Interviewer: What surface of the target does this antibody Fv cover?

Designer: It covers a patch of an acyl-CoA thioesterase from Bacteroidota, where an N-terminal strand lies beside helices and loops. All structures and binding effects described here are predicted, not measured.

Interviewer: Here is the target: MDIDLSTFKFSFPIQMRWSDMDPLGHANNGIYVTYFEIARGKYMIEACPNWNWEKDMFLIASVTVDFHRELLLTAEDAKVHIRTSDIGNKSFVLDYVITSVKNGETIIHASGNTTQIMFDMKSRKTIKIPNWVRASLIDFDNVVTDVS

And the starting antibody: VH: EVQLQESGPSLVKPSQTLSLTCSVTGDSLTTGRSSWIRKFPGNKLEYMGYILSFGNTFYHPSLKSRISITRDTSKNQYYLQLNSVTTEDTATYYCARRGGEYWGQGTSVTVSS VL: DIVLTQSPATLSVTPGDSVSLSCRASQSVLELLHWYQQKSHESPRLLIKYTNQLMSGIPSRFSGSGSGTDFTLSINSVETEDFGMYFCQQVLGDPKTFGGGTKLEIK

Here is the predicted structure of the unmutated complex.
């Protein structure tokens, strides 16, 4: 795995709770997906300024999580980093990295990705990524695409 | 009614640090990106960098070693610090928000001994 | 860096004339190009984003077109309030860059 955090413009702090932890004091494996989801909600608003969750929607087609180091409740400065790494016709891929800081050094706890498929709530169908969404994501994360 | 206002010194000596403040009303710094842009004599514009709503920053590569953009959300202000200035940093400095939808009126800064 | 070349540098016109301002990019920027107006002693104003999306409150006499490397800002029937500087900005690559500007002046 080759993670370069300098390519991630967006990060969002993780609000860890005692209830997120397993009996060993480590964040439950499943809670990382929840951390991704919370941060993704903020990411869309930041990356796409006209994004409105009441009108704009996507479905999640896939989720992957790779666990690197266990995350403790006592971790300092825990964050989720998100970038758009690929944009297709109806779908786009978000990459995630979960970090904390220890002794001034960044610790990588988890990484993963999700695939979002654009969805129209009125017609209840998957749709092409609207041009304004596509342009906003490319602008925000400098995504290189072959455009036709 | 979103309003941005730059403030700071109009004259700075070479090798000193330029510090500017952008005061924002009618909009919260907890949403949208906050940018600094400058216009040189001769009408050349340069996008200096920005800070995101959650504190992440992006800086123009040529400025990265000497630029800092920070904010104070409780005061609804964000700041530019440019270290080790030279006469080539003489410009009108603008704060801008939401990708250029809102601009301050600009503040003229001269770097001269 | 992606270089944007605006032409002409100066355009002298009479109110009522229709004009076109050119912005040429050193490489394709897709449709990721913005246009700004800056009048004397004022801050820049975003007119058009992403080639052809007119900002709210901007008169319909302004329009944008182009793609890839060649972009045009058109002003149909210039009004006295339109004189000033016009800048293009590409937002595909980092660093984001501006063109050198076109001065629209009365003559």
């Amino acid at each position: 795995m080759d993670i370069d955090l300098s390519t991630f413009k967006f990060s969002f702090p993780i609000q860890m709770r005692w209830s997120d932890m397993d009996p060993l004091g480590h964040a439950n494996n499943g809670i990382y997906v929840t951390y991704f989801e919370i941060a993704r909600g903020k990411y869309m608003i930041e990356a796409c300024p006209n994004w409105n969750w009441e009108k704009d929607m996507f479905l999640i087609a896939s989720v992957t999580v790779d666990f690197h180091r266990e995350l403790l409740l006592t971790a300092e400065d825990a964050k989720v980093h998100i970038r758009t790494s690929d944009i297709g016709n109806k779908s786009f891929v978000l990459d995630y990295v979960i970090t904390s800081v220890k002794n001034g050094e960044t610790i990588i706890h988890a990484s993963g990705n999700t695939t979002q498929i654009m969805f129209d709530m009125k017609s209840r169908k998957t749709i092409k990524i609207p041009n304004w969404v596509r342009a906003s994501l490319i602008d925000f994360d400098n995504v290189v695409t072959d455009v036709s | 009614e979103v309003q941005l206002q730059e403030s700071g010194p109009s004259l700075v000596k070479p090798s000193q640090t330029l510090s500017l403040t952008c005061s924002v009303t009618g909009d919260s710094l907890t949403t949208g990106r906050s940018s600094w842009i400058r216009k040189f004599p001769g009408n050349k514009l340069e996008y200096m960098g920005y800070i995101l709503s959650f504190g992440n920053t992006f800086y123009h590569p040529s400025l990265k070693s000497r630029i800092s953009i920070t904010r104070d959300t409780s005061k609804n202000q964000y700041y530019l610090q440019l270290n080790s200035v030279t006469t080539e940093d003489t410009a009108t400095y603008y704060c801008a928000r939401r990708g250029g939808e809102y601009w301050g009126q600009g503040t003229s800064v001269t770097v001269s001994s | 860096d992606i270089v944007l070349t605006q032409s002409p540098a100066t355009l002298s016109v009479t109110p009522g004339d229709s004009v076109s301002l050119s912005c040429r990019a050193s490489q394709s920027v897709l449709e990721l190009l913005h246009w700004y107006q800056q009048k004397s002693h004022e801050s820049p104003r975003l007119l058009i984003k992403y080639t052809n999306q007119l900002m709210s409150g901007i008169p319909s006499r302004f329009s944008g077109s182009g793609s890839g490397t060649d972009f045009t800002l058109s002003i149909n029937s210039v009004e006295t309030e339109d004189f000033g500087m016009y800048f293009c900005q590409q937002v595909l690559g980092d660093p984001k860059t501006f063109g050198g500007g076109t001065k629209l002046e009365i003559k």

Numbering is sequential along each chain. Antibody residues are marked heavy or light, and the rest are the target's. What happens with heavy N to Y at position 56, plus light K to N at position 96?

Designer: Heavy N56 lies against K9 and hydrogen-bonds to S11, while light K96 forms a salt bridge with D139 and hydrogen-bonds to its backbone and to N142. The mutant is computed to be strongly unfavorable against the template, our best design so far. It has no reliable pose. Losing the salt bridge may matter, but the two edits cannot be separated.

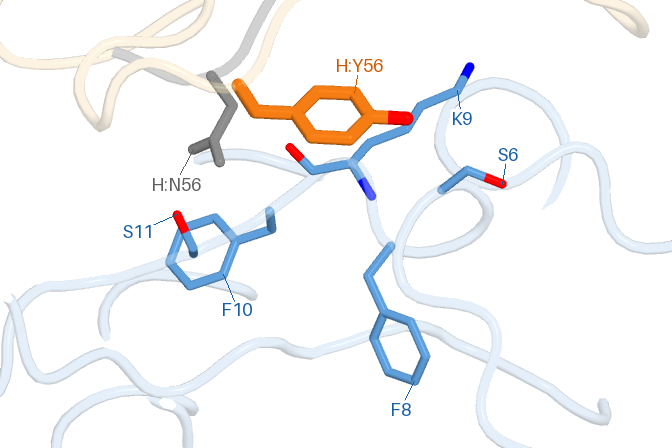
Heavy N to Y at position 56, overlaid on the template's pose near K9 and S11, with the old side chain gray, the new orange and target residues blue. Throughout, dashed lines are the polar contacts of just the one model drawn; the description keeps to bonds found in a majority of the models.

Interviewer: And heavy F to A at position 54?

Designer: Heavy F54 rests against F10 and F12. The edit is predicted to be harmful, and the binding pose becomes uncertain. A methyl group probably cannot cover that aromatic patch as a ring does.

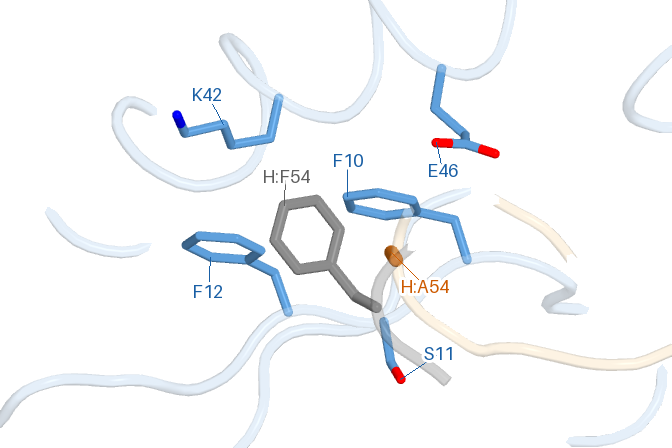
Heavy F to A at position 54, near F10 and F12.

Interviewer: What about light Y to I at position 50?

Designer: Light Y50 touches A135 and hydrogen-bonds to D139. This mutant is far less likely to bind, by the model, and finds no dependable placement. Isoleucine has neither ring nor hydroxyl, which may both matter against this helix.

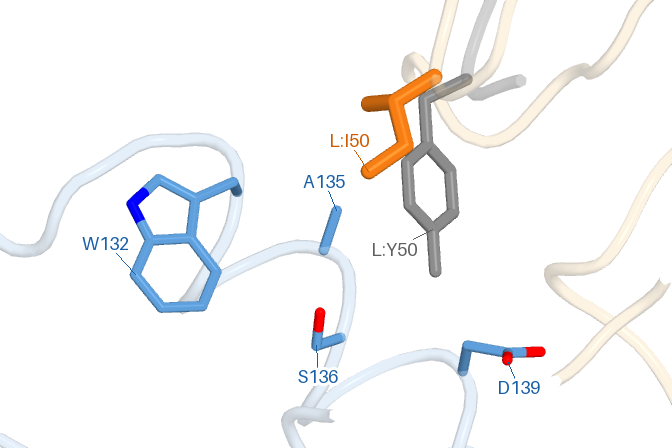
Light Y to I at position 50, near A135 and D139.

Interviewer: How does heavy N to F at position 56 fare?

Designer: The asparagine contacts K9 and bonds to S11. Replacing it is computed to be strongly favorable, and this mutant becomes the template. Heavy F56 keeps the K9 contact without the S11 bond, perhaps because a ring suits lysine's hydrocarbon stem.

Elsewhere, backbone hydrogen bonds link heavy G32 to E46 and light L92 to N142, and light L32 meets D139. Heavy L52 leaves E46, and light K96 no longer sits near the like charge of K9. Since a ring fits here, the earlier double mutant probably suffers from its light edit or the tyrosine hydroxyl.

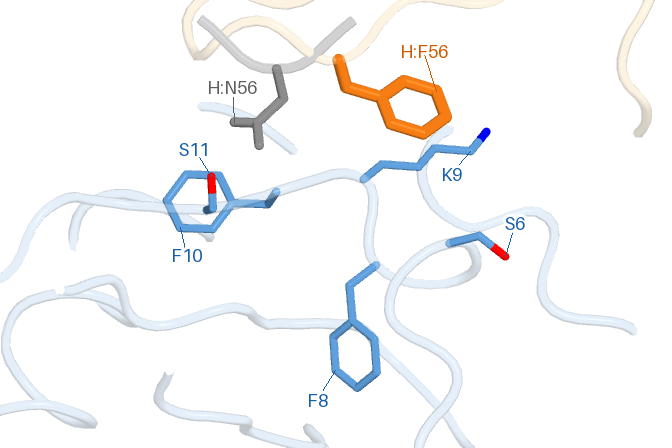
Heavy N to F at position 56, near K9 and S11.

Interviewer: What does light E to T at position 31 do?

Designer: Light E31 only grazes N131. The edit is predicted to be harmless, but the template stays. Threonine makes no lasting contact, so little seems to depend on this side chain.

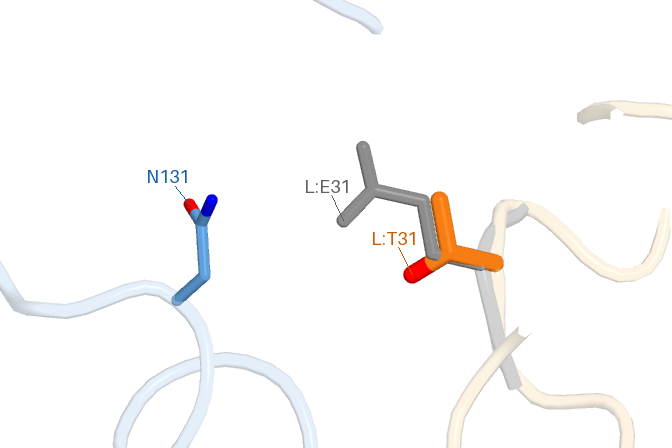
Light E to T at position 31, near N131.

Interviewer: Suppose light G to R at position 93 comes with light K to R at position 96?

Designer: Light G93 brushes N142, and light K96 pairs with the charge of D139. Together the edits are predicted to be helpful, and both enter the template. Light R96 keeps the salt bridge and adds a bond to the D139 backbone, light R93 skims N142 and V144, and heavy F54 reaches K42. Arginine's broad, hydrogen-donating tip may suit D139, though neither edit can take the credit alone.

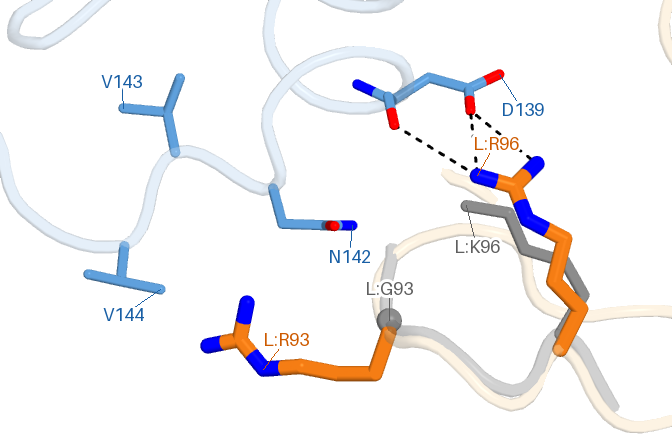
Light G to R at position 93 and K to R at position 96, near D139, N142 and V144.

Interviewer: And heavy L to N at position 52?

Designer: Heavy L52 nestles against K9 and F140. By the model, the mutant is much less likely to bind. No trustworthy pose emerges, plausibly because a polar amide substitutes poorly for nonpolar packing.

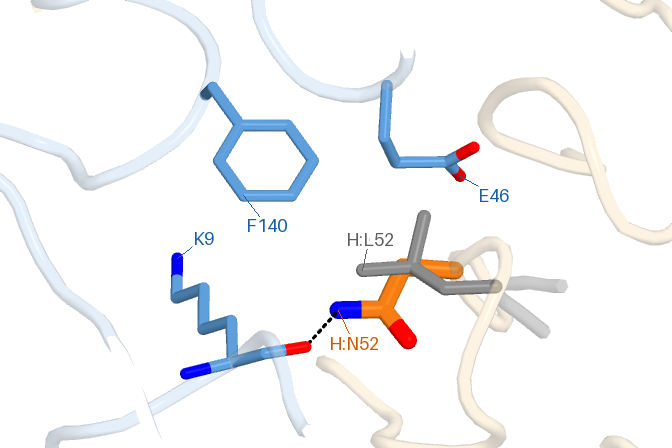
Heavy L to N at position 52, near K9 and F140.

Interviewer: What of heavy G to D at position 32?

Designer: Heavy G32 bonds through its backbone to E46. Aspartate is computed to be very unfavorable, leaving the pose unresolved. It likely brings both bulk and a repelling negative charge close to that glutamate.

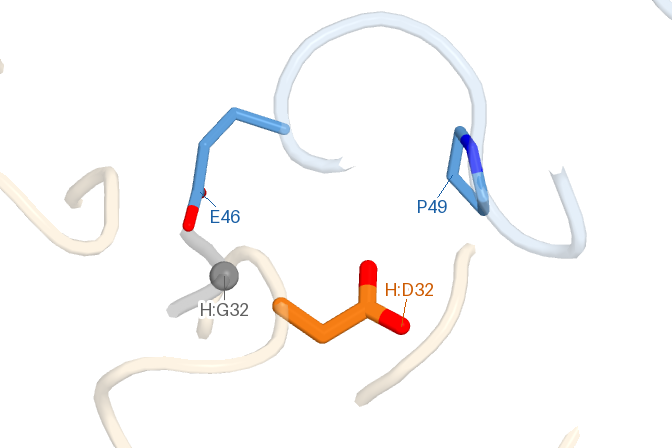
Heavy G to D at position 32, near E46 and P49.

Interviewer: What if heavy G to D at position 32 is paired with light Y to N at position 50?

Designer: The glycine bonds to E46, while the tyrosine lies along A135, S136 and D139 and bonds to the last. The pair is predicted to be very harmful, with no convincing pose. The heavy edit already does that alone, so the light edit's share is unknown.

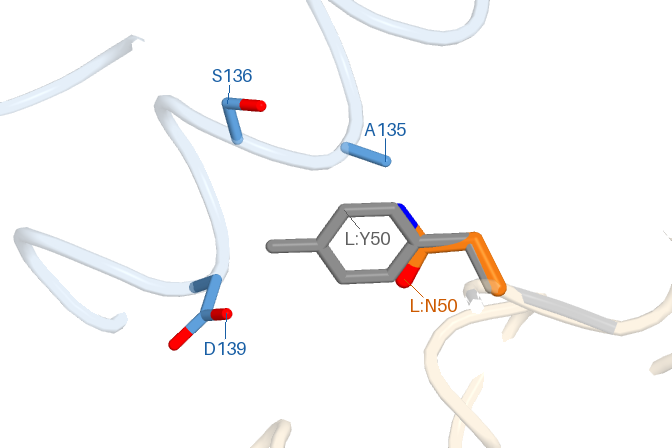
Light Y to N at position 50, overlaid on the template's pose near A135, S136 and D139.

Interviewer: How about light L to I at position 92?

Designer: Light L92 makes a backbone hydrogen bond to N142. The mutant is more likely to bind, by the model, and becomes the template. Light I92 keeps that bond, while heavy F54 loses K42 and light L30 loses its packing against I138. These contacts do not explain the gain.

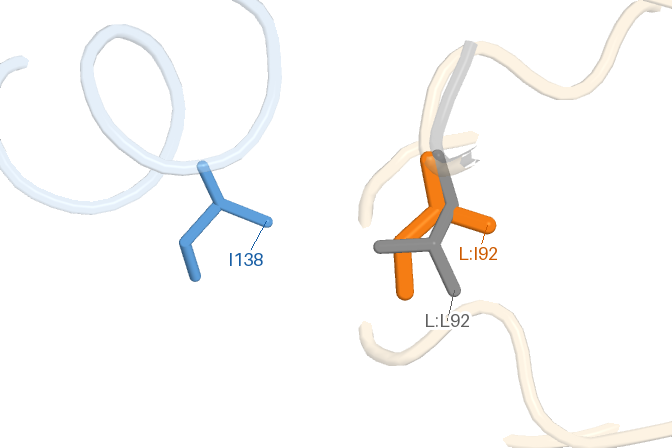
Light L to I at position 92, near I138.

Interviewer: And light L to M at position 30?

Designer: Light L30 now just skirts I138 and D146. The edit is computed to be neutral and is not kept. Methionine does settle against I138, but that contact apparently adds little.

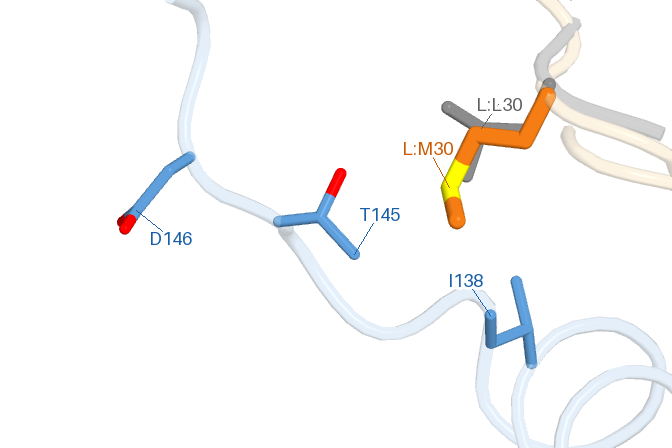
Light L to M at position 30, near I138 and D146.

Interviewer: What comes of heavy G to Q at position 99 with heavy E to D at position 101?

Designer: Neither original residue touches the target consistently. The mutant is about as likely to bind, by the model, so the template stands. Heavy Q99 reaches P49, seemingly to little effect, and heavy D101 has no steady partner.

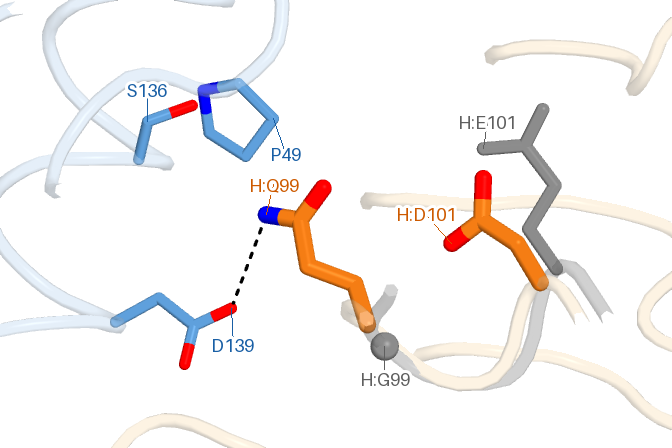
Heavy G to Q at position 99 and E to D at position 101, with P49 and D139.

Interviewer: What about light Y to L at position 50?

Designer: The tyrosine sits against A135 and D139, hydrogen-bonding to the aspartate. Leucine is predicted to be severely harmful and gives no reliable pose. As with isoleucine, hydrophobic bulk alone seems unable to replace the ring and its hydroxyl.

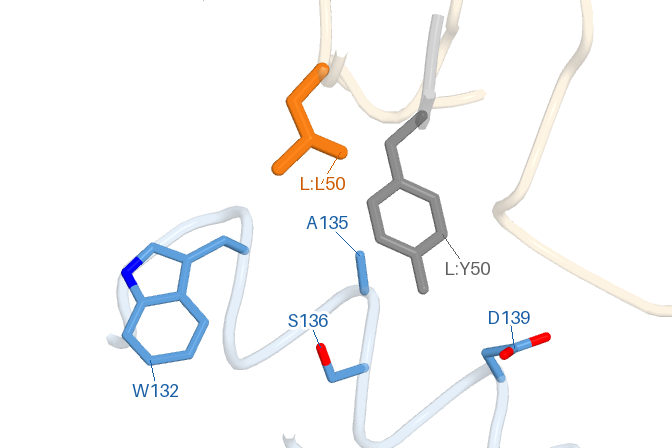
Light Y to L at position 50, near A135 and D139.

Interviewer: And heavy G to Q at position 99 by itself?

Designer: Heavy G99 has no stable target contact. The computed effect is neutral, and the template is unchanged. Glutamine touches P49 and bonds to D139, while heavy F56 gains F8. The cost of ordering and desolvating a flexible polar side chain may offset these contacts.

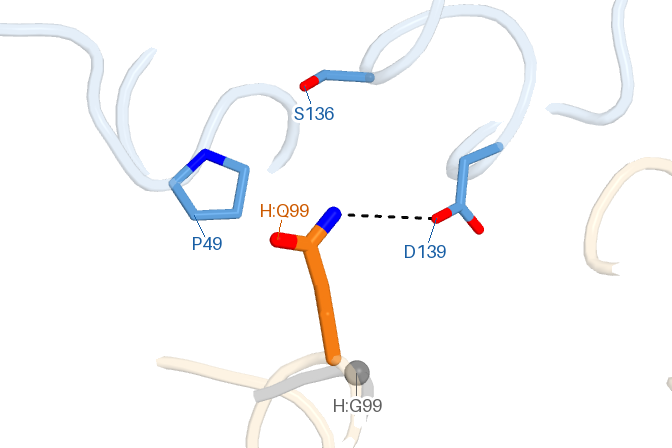
Heavy G to Q at position 99, near P49 and D139.

Interviewer: How does heavy F to Y at position 54 compare?

Designer: In this template heavy F54 leans on F10. Tyrosine is predicted to be harmless, though it is not adopted. It contacts both F10 and F12. Set beside the alanine mutant, this suggests that the ring matters and the hydroxyl is optional.

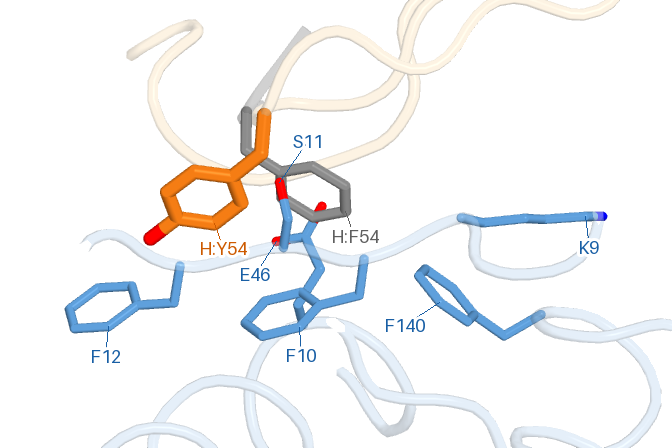
Heavy F to Y at position 54, near F10 and F12.

Interviewer: What does heavy F to Y at position 58 do?

Designer: Heavy F58 touches K9 in the starting design but has no steady contact now. The edit is computed to make no real difference, so the template stays. Tyrosine likewise finds no partner, which probably explains this, although heavy F56 picks up F8.

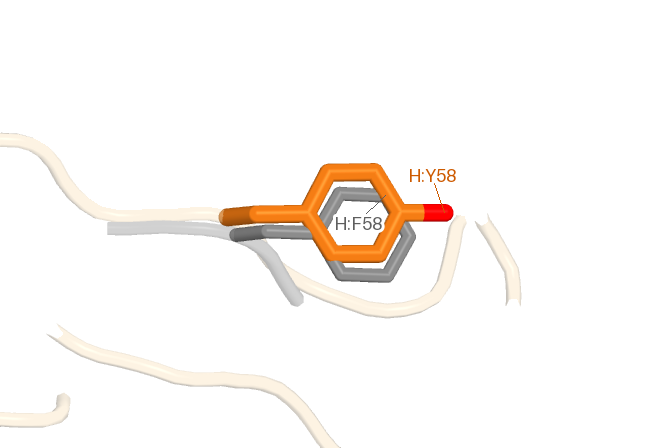
Heavy F to Y at position 58, with no target residue close enough to draw.

Interviewer: And light S to T at position 28?

Designer: Light S28 holds no lasting contact. By the model, binding is about equally likely, and the edit is left out. Threonine only brushes S148, probably too lightly to matter.

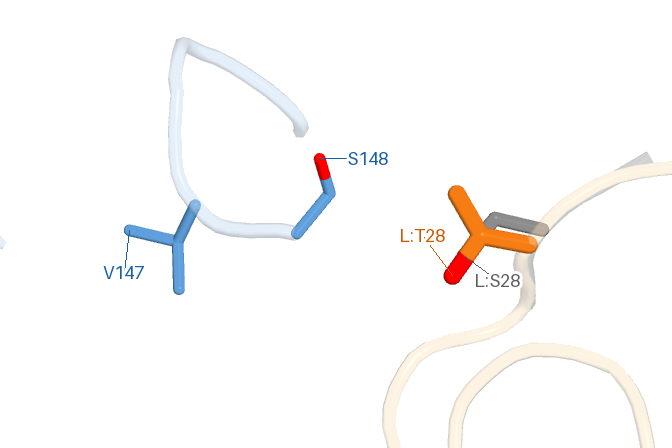
Light S to T at position 28, near V147 and S148.

Interviewer: Which design comes out best overall?

Designer: The template carrying heavy F56 with light I92, R93 and R96. By the model, it is far more likely to bind than the starting antibody, and its interface is confidently predicted.

Its sequence is: VH: EVQLQESGPSLVKPSQTLSLTCSVTGDSLTTGRSSWIRKFPGNKLEYMGYILSFGFTFYHPSLKSRISITRDTSKNQYYLQLNSVTTEDTATYYCARRGGEYWGQGTSVTVSS VL: DIVLTQSPATLSVTPGDSVSLSCRASQSVLELLHWYQQKSHESPRLLIKYTNQLMSGIPSRFSGSGSGTDFTLSINSVETEDFGMYFCQQVIRDPRTFGGGTKLEIK

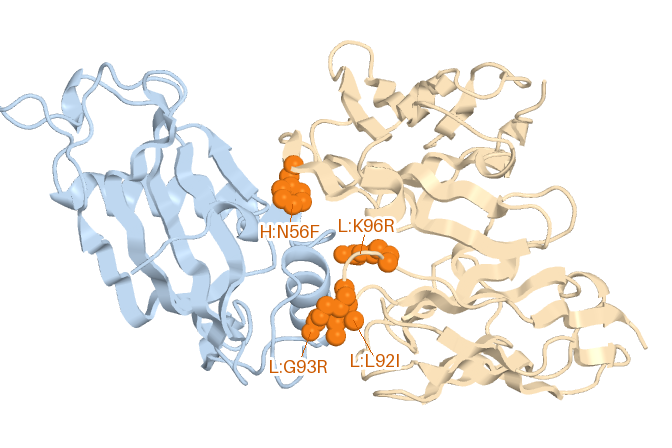
The whole final complex, with the target pale blue, the binder pale orange and side chains that differ from the start as orange spheres.

Interviewer: So what does this target want from a binder?

Designer: Around K9, F10 and F140, the predictions favor nonpolar packing: leucine at heavy 52, an aromatic ring at heavy 54 and phenylalanine at heavy 56. Heavy Y50 and light D94 supply polar partners for K9, though no mutant tests them.

At D139 they favor tyrosine at light 50, with positive charge nearby from light R96 and the untested heavy R33. The light arginines at 93 and 96 are supported only as a pair. Beside N142, isoleucine is preferred to leucine at light 92, and beside E46, glycine at heavy 32 offers a backbone bond.

The predictions argue against an acid next to E46, a polar amide at heavy 52, and losing the ring at heavy 54 or light 50. Extra contacts from light 30 or heavy 99 bring no computed gain.